Engineer: The target is a GNAT family acetyltransferase from Ferrimicrobium: MTIRTYAVDRTPPDFHDWIPEISPEERLVVAYYNDIPAGLIRFTARAPEAEVTFHFVQPELRDLGIGEQLLEEAIAVAKRARCSAFYGWVSPGDRVAKLTYEAQGFRSDKIRVRRDIEL

The starting minibinder is: MRRFSRYVQLGNFMVSLDTGKIYRGIGPRYSDYNFQAAIAALELLREIKLSDEQKRNARESIDEYRSSFSPEQQAIIDRAERKILNQ

The predicted pose of the binder on its target:
């Protein structure tokens, strides 16, 4: 019962169906659970800031700490890139995502408000 | 025995090719991608022969997000669902 995370420069073959290619400015961490592809986090890390662009753990493997470990590894990558802040995005009402990010030291600082304008 | 779950990211969604379920990932992409991603997911799933259970899963997944679509978009999704997920 082992969670392993790897910061990678290219999408590993096991994940090619998941994401065919990341942009040159993105970083990628992938996760395995007992050697089974389990999740990934895509992010940018351009000092002084990093930002999550996509974060997913397969549903059958949730609540095992994989999401938190992906964040932990991504934070370590951002620190090595000399980022002093890491931003994430949590949809309103997504309490599981909020708890995952809070467990890794994220806190809310602003709330984005939206108004649709009919054209 | 299947050792990997097959997923494909489309916008802010992850589509399971094994079950037909469509999940939302975490990210800054916004609702405009949801409609485009829903259509792309249905087209992707058309290319695999789905069981009745898998079709039900896909339909239920789309239903979770249906209220975020305009009436015109909902009509387009309904047609795509019938053509792609039903016989």
């Amino acid at each position: 019962m082992t969670i392993r995370t790897y910061a990678v420069d290219r999408t590993p073959p096991d994940f090619h169906d998941w994401i065919p290619e990341i942009s040159p400015e993105e970083r990628l961490v992938v996760a395995y659970y007992n050697d089974i592809p389990a999740g990934l986090i895509r992010f940018t890390a351009r000092a002084p800031e990093a930002e999550v662009t996509f974060h997913f753990v397969q549903p059958e493997l949730r609540d095992l700490g994989i999401g938190e470990q992906l964040l932990e590894e991504a934070i370590a990558v951002a620190k090595r890139a000399r980022c002093s802040a890491f931003y994430g995005w949590v949809s309103p009402g997504d309490r599981v995502a909020k708890l995952t990010y809070e467990a890794q030291g994220f806190r809310s600082d602003k709330i984005r408000v939206r108004r649709d304008i009919e054209l | 025995m299947r050792r990997f779950s097959r997923y494909v990211q489309l916008g802010n969604f992850m589509v399971s090719l094994d079950t037909g379920k469509i999940y939302r990932g975490i990210g800054p992409r916004y609702s405009d991608y949801n409609f485009q991603a829903a259509i792309a997911a249905l087209e992707l799933l058309r290319e695999i022969k789905l069981s009745d259970e898998q079709k039900r899963n896909a339909r239920e997944s789309i239903d979770e997000y249906r209220s975020s679509f305009s009436p015109e978009q909902q009509a387009i999704i309904d047609r795509a669902e019938r053509k792609i997920l039903n016989q």

Analyst: All structures and binding effects here are predicted, not measured.

Engineer: True or false: the binder edits F4L and Y23E change binding very little.

Analyst: False; predicted binding improves, and both carry forward. Loop position 4 still rests on target P37, and strand position 23 on target F56 and P59, while binder Y7 loses its hydrogen bond to target E60. These contacts don't explain the gain.

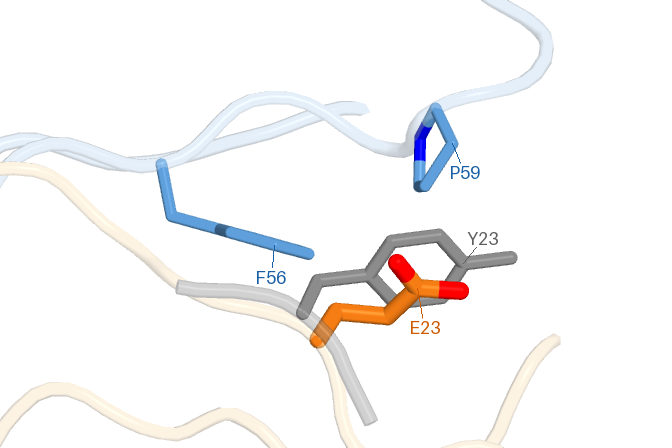
Y23E beside target F56 and P59, with the old side chain gray, the new one orange and target residues blue. These views use one predicted model apiece and draw its polar contacts as dashes; only those that persist from model to model count as bonds in the text.

Engineer: Would a mutant adding Y7L, I26H, P28V and S70T beat the best design so far?

Analyst: Most likely, yes, so all four stay. Strand residue L7 keeps tyrosine's contacts with target W18, F56 and Q58. In the loop, H26 retains backbone pairing with target H55 and trades contact with Y101 for a hydrogen bond to D94. Binder V28 shifts from target T53 and W89 to F54, while T70 makes no lasting contact.

Nearby, binder E23 leaves target P59 and forms a salt bridge with R62, binder R24 hydrogen-bonds to target S91, and binder G27 pairs backbones with target W89. The loop may be better seated, but no single edit can take the credit.

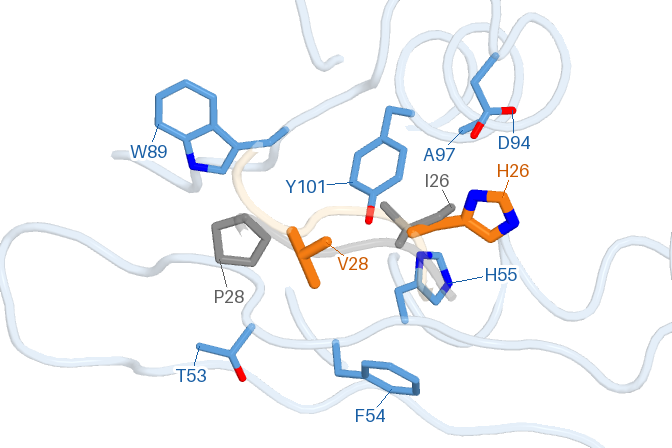
I26H and P28V among target T53, F54, H55, W89, D94, A97 and Y101.

Engineer: Suppose G11F and Y30M go in. What happens?

Analyst: Predicted binding drops sharply, with no reliable bound arrangement. Beforehand, loop residue G11 grazes target F54, and binder Y30 lies against target S91 and P92. Phenylalanine might crowd a turn suited to glycine, but its effect isn't isolated.

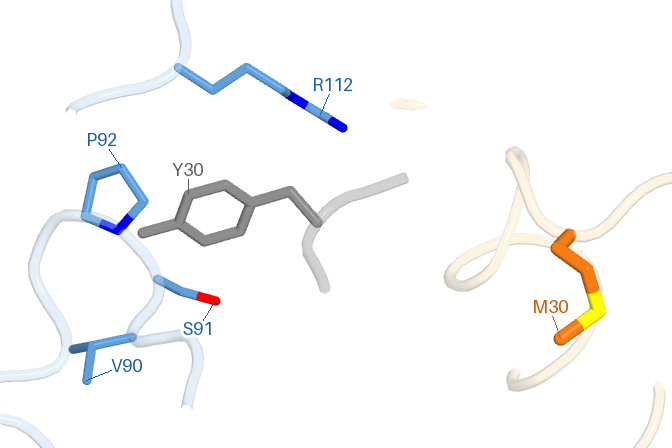
Y30M laid onto the earlier design's pose, near target V90, S91, P92 and R112.

Engineer: Consider L4Q and R29M. Do they raise, lower or preserve binding?

Analyst: They lower it in the model. Loop position 4 exchanges hydrophobic contact with target I36 and L61 for contact with P37 and a hydrogen bond to D14's backbone. Binder M29 touches target W89 and R112 but loses arginine's salt bridge to E51, and binder E23 leaves target F56. Lost packing or lost charge pairing could be responsible.

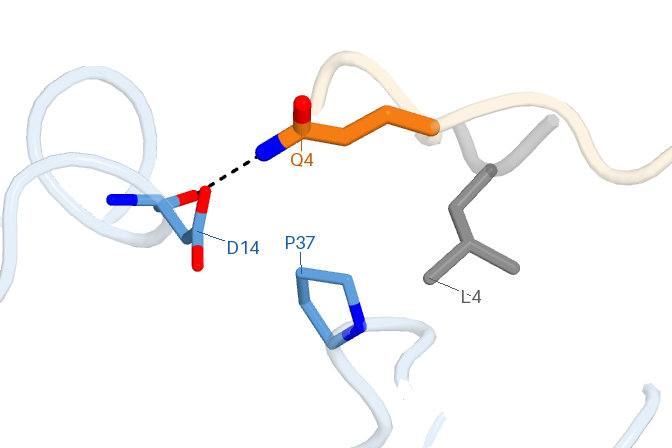
L4Q near target D14 and P37, with the old binder laid onto the new pose.

Engineer: If the binder carried Q9R and Y30P, would binding get stronger?

Analyst: Yes, it is predicted to, and both are kept. Strand residue R9 lies against target W18 as well as I19 and F54, though a hydrogen bond to target R42 gives way to neighbouring positive charges. Binder P30 moves from target S91 and P92 to W89. Binder M1 reaches target L61 and binder S5 gains a backbone hydrogen bond to target E60, while binder H26 releases target D94. The new contacts plausibly outweigh the polar costs.

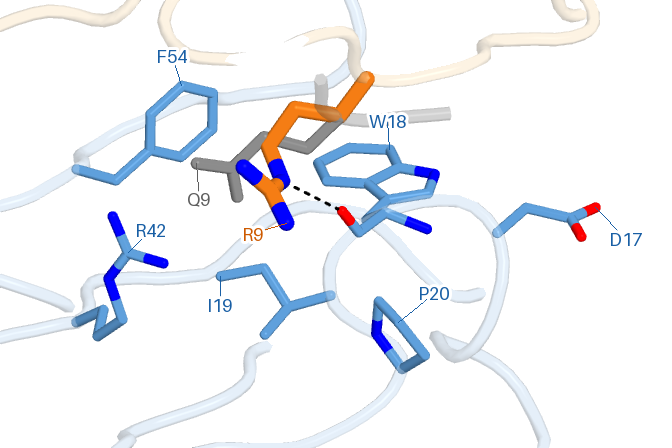
Q9R among target D17, W18, I19, P20, R42 and F54.

Engineer: True or false: R24T with V28M makes little difference to binding.

Analyst: False; modelled binding deteriorates greatly, and no trustworthy complex emerges. The edits replace the strand arginine that bonds to target S91 and the loop valine against target F54. Threonine may be too short, or methionine too long.

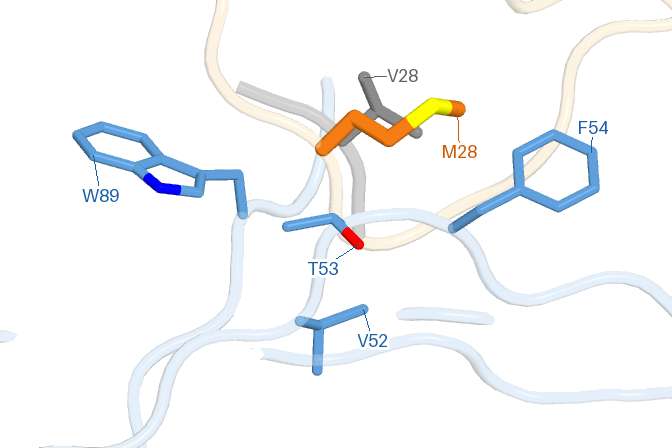
V28M near target V52, T53, F54 and W89.

Engineer: Assuming an L7W and E23D mutant were built, would it beat the best design so far?

Analyst: Probably not; it is predicted to fall far short, and its placement is uncertain. Binder L7 sits against target W18 and Q58, where tryptophan may not fit. Binder E23 reaches target F56 and R62, which the shorter aspartate may struggle to do despite its matching charge.

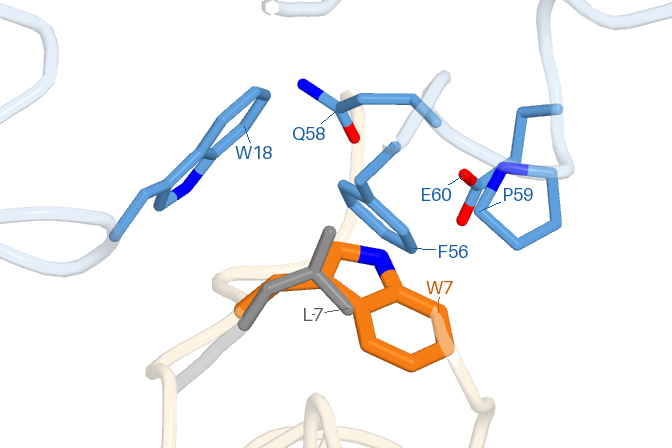
L7W near target W18, F56, Q58, P59 and E60.

Engineer: What happens with R3F, L4A, S5A and E23K?

Analyst: Expected binding falls steeply, leaving no dependable pose. Before the edits, binder R3 brushes target E60, binder L4 rests on target Q58, E60 and L61, and binder S5 hydrogen-bonds to Q58 and E60. The alanines remove bulk and a hydroxyl, while lysine could repel target R62. Any of these might contribute.

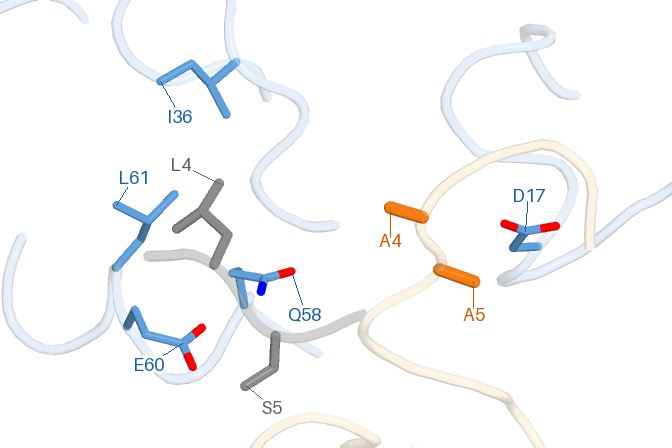
L4A and S5A laid onto the earlier design's pose, near target D17, I36, Q58, E60 and L61.

Engineer: Consider S5D and R24T. Does binding rise, fall or hold?

Analyst: It falls a long way in the prediction. Binder D5 keeps its backbone hydrogen bonds but puts a negative charge beside target E60, serine's former partner. Binder T24 loses the bond to target S91, and binder E23 slips off target F56. Repulsion and these losses seem to outweigh contacts gained by binder L7 and H26.

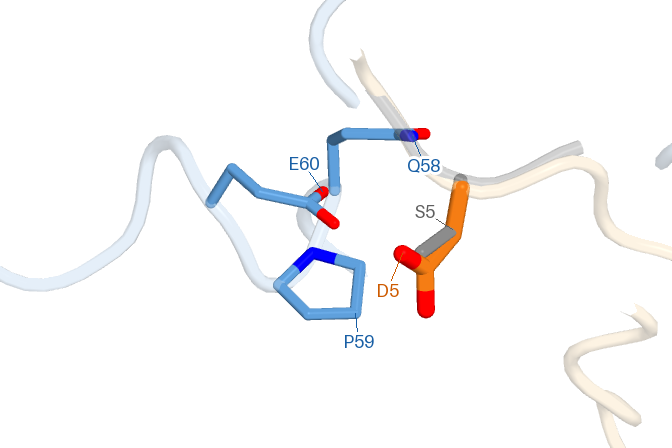
S5D beside target Q58, P59 and E60.

Engineer: Would S68L strengthen binding?

Analyst: Yes, computed binding improves, and the edit stays. On the binder's second helix, serine and leucine alike only skim target R114. Binder N12 gains a hydrogen bond to target R42, so the benefit may be indirect.

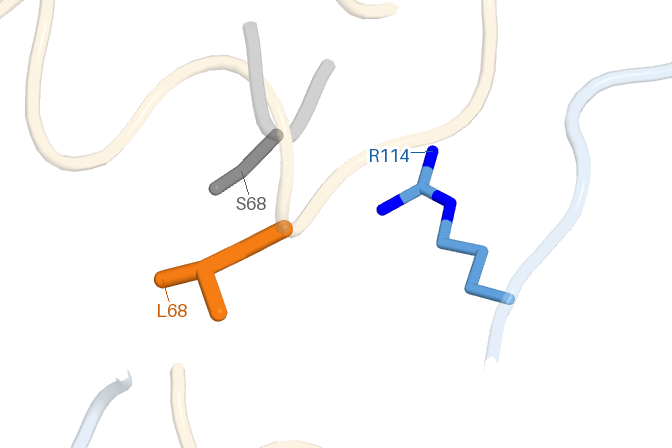
S68L near target R114.

Engineer: True or false: S31G, S51T and S67D leave binding nearly unchanged.

Analyst: False; predicted binding improves, and all three carry forward. Binder loop positions 31 and 51 have no stable target contact, and helix position 67 keeps its backbone hydrogen bond to target R114. Aspartate might complement that arginine's charge, but no new contact accounts for the gain.

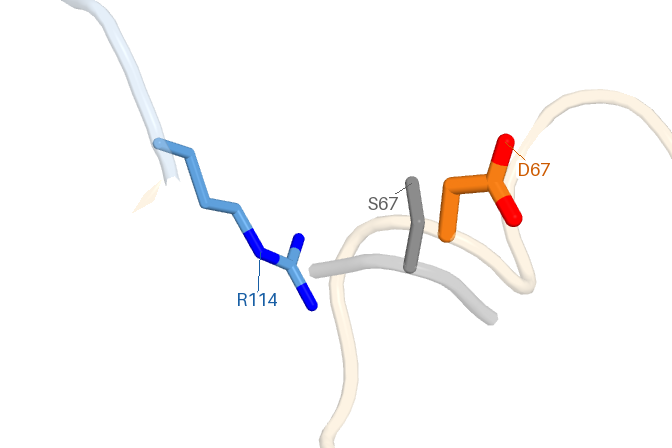
S67D near target R114.

Engineer: Would a D18N and E47S mutant beat the best design so far?

Analyst: Probably not; they are predicted to be even, so neither edit stays. Binder loop position 18 and helix position 47 have no steady hold on the target, with or without their charges.

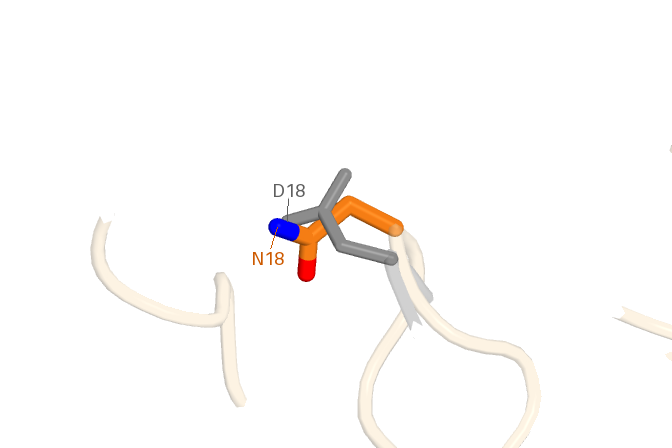
D18N, with no target residue close enough to draw.

Engineer: Suppose Q36K, L44F and A80E go in. What follows?

Analyst: Modelled binding decreases greatly, though none of these helix positions steadily touches the target. Binder M1 and L7 lose target I36 and P59, while binder L4 and R9 gain target E60 and D17. Those shifts offer no clear explanation.

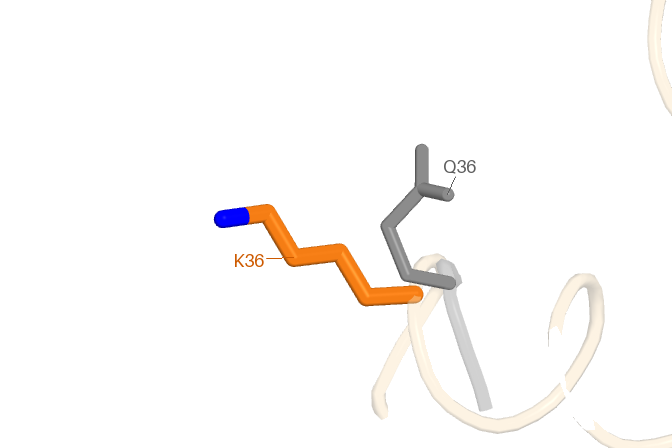
Q36K, with no target residue in range.

Engineer: Do D18N and I39V raise, lower or preserve binding?

Analyst: They preserve it in the model and aren't kept. Neither engages the target. Binder L7 gains target F56 and binder R9 pairs backbones with target D17, but binder M1 loses target I36, perhaps an even trade.

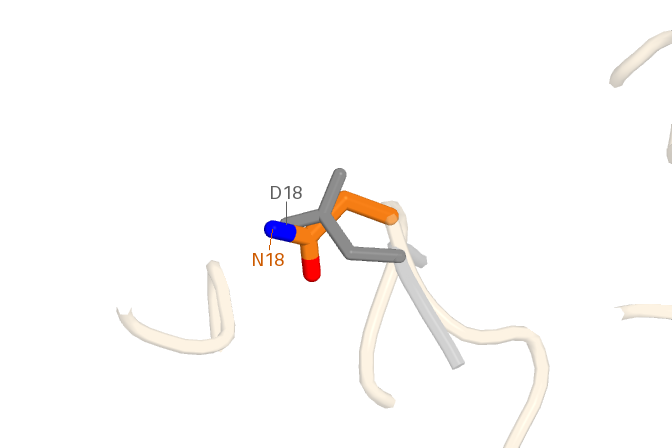
D18N, with no target residue nearby.

Engineer: If the binder carried A37S, would it bind more strongly?

Analyst: No, expected binding stays about the same, so alanine remains. This position in the first helix makes no persistent target contact either way.

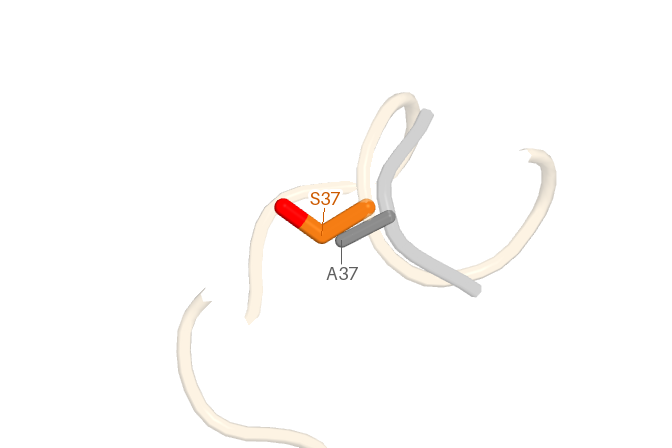
A37S, with no target residue near enough to show.

Engineer: True or false: L44F alone changes binding very little.

Analyst: False; predicted binding deteriorates. Neither side chain holds the target, yet binder M1 loses target I36. The ring may disturb the binder's own helix packing. The larger drop alongside Q36K and A80E suggests that one or both add harm.

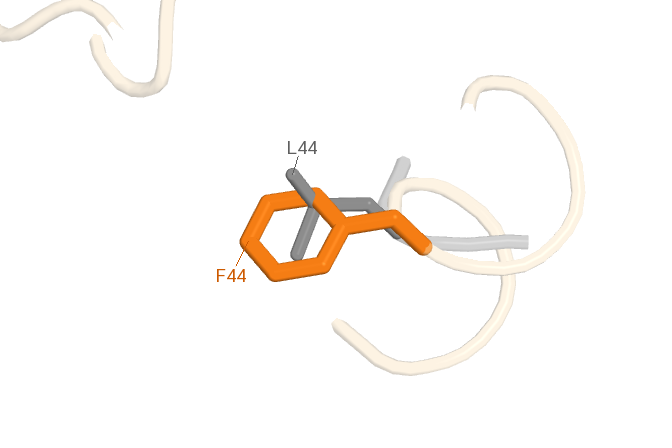
L44F, with no target residue in range.

Engineer: Would an E23M and L68Y mutant beat the best design so far?

Analyst: Probably not; its computed binding is far weaker. Binder M23 touches target F56 and P59 but cannot form the salt bridge with R62. Binder Y68 merely grazes target S91 and R114. Binder N12 loses target R42 and F54, and binder L7 loses target P59. The missing charge is a plausible cause, though tyrosine may contribute.

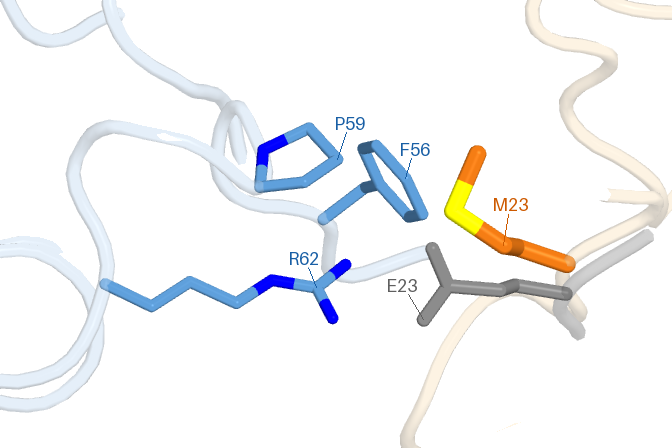
E23M beside target F56, P59 and R62.

Engineer: Which design is best overall?

Analyst: The one carrying F4L, Y7L, Q9R, Y23E, I26H, P28V, Y30P, S31G, S51T, S67D, S68L and S70T. It has a confidently modelled interface and is predicted to bind far better than the start: MRRLSRLVRLGNFMVSLDTGKIERGHGVRPGDYNFQAAIAALELLREIKLTDEQKRNARESIDEYRDLFTPEQQAIIDRAERKILNQ

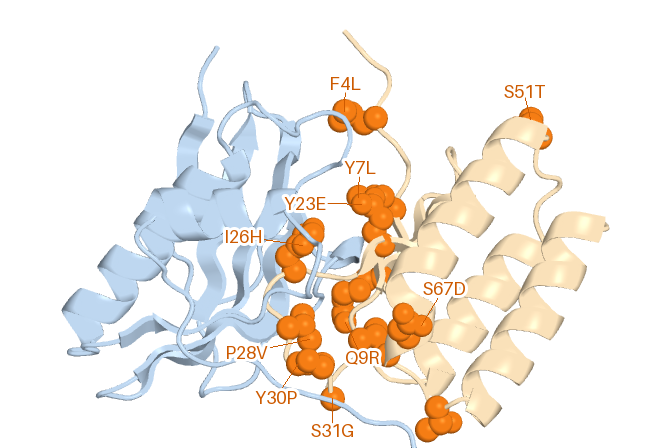
The final complex, with the target pale blue, the binder pale orange and side chains that differ from the start as orange spheres.

Engineer: What does this target want from a binder?

Analyst: The predictions favor covering target W18, F54 and F56 with nonpolar groups, here binder L7, M14, V28 and the long stem of R9. They also favor leucine at binder position 4 against target L61, proline at 30 against target W89, and backbone pairing of binder H26 and G27 with target H55 and W89.

Around that core, they favor matched polar partners: binder E23 and R29 form salt bridges with target R62 and E51, while binder S5, N12 and R24 hydrogen-bond to target E60, R42 and S91. Leucine at binder position 68 helps despite little contact.

On the binder, they argue against phenylalanine at 44. Less certainly, because these edits come in groups, they disfavor replacing E23, R24 or R29, a small or polar residue at 4, an acid at 5, large rings at 7 or 11, and a longer side chain at 28.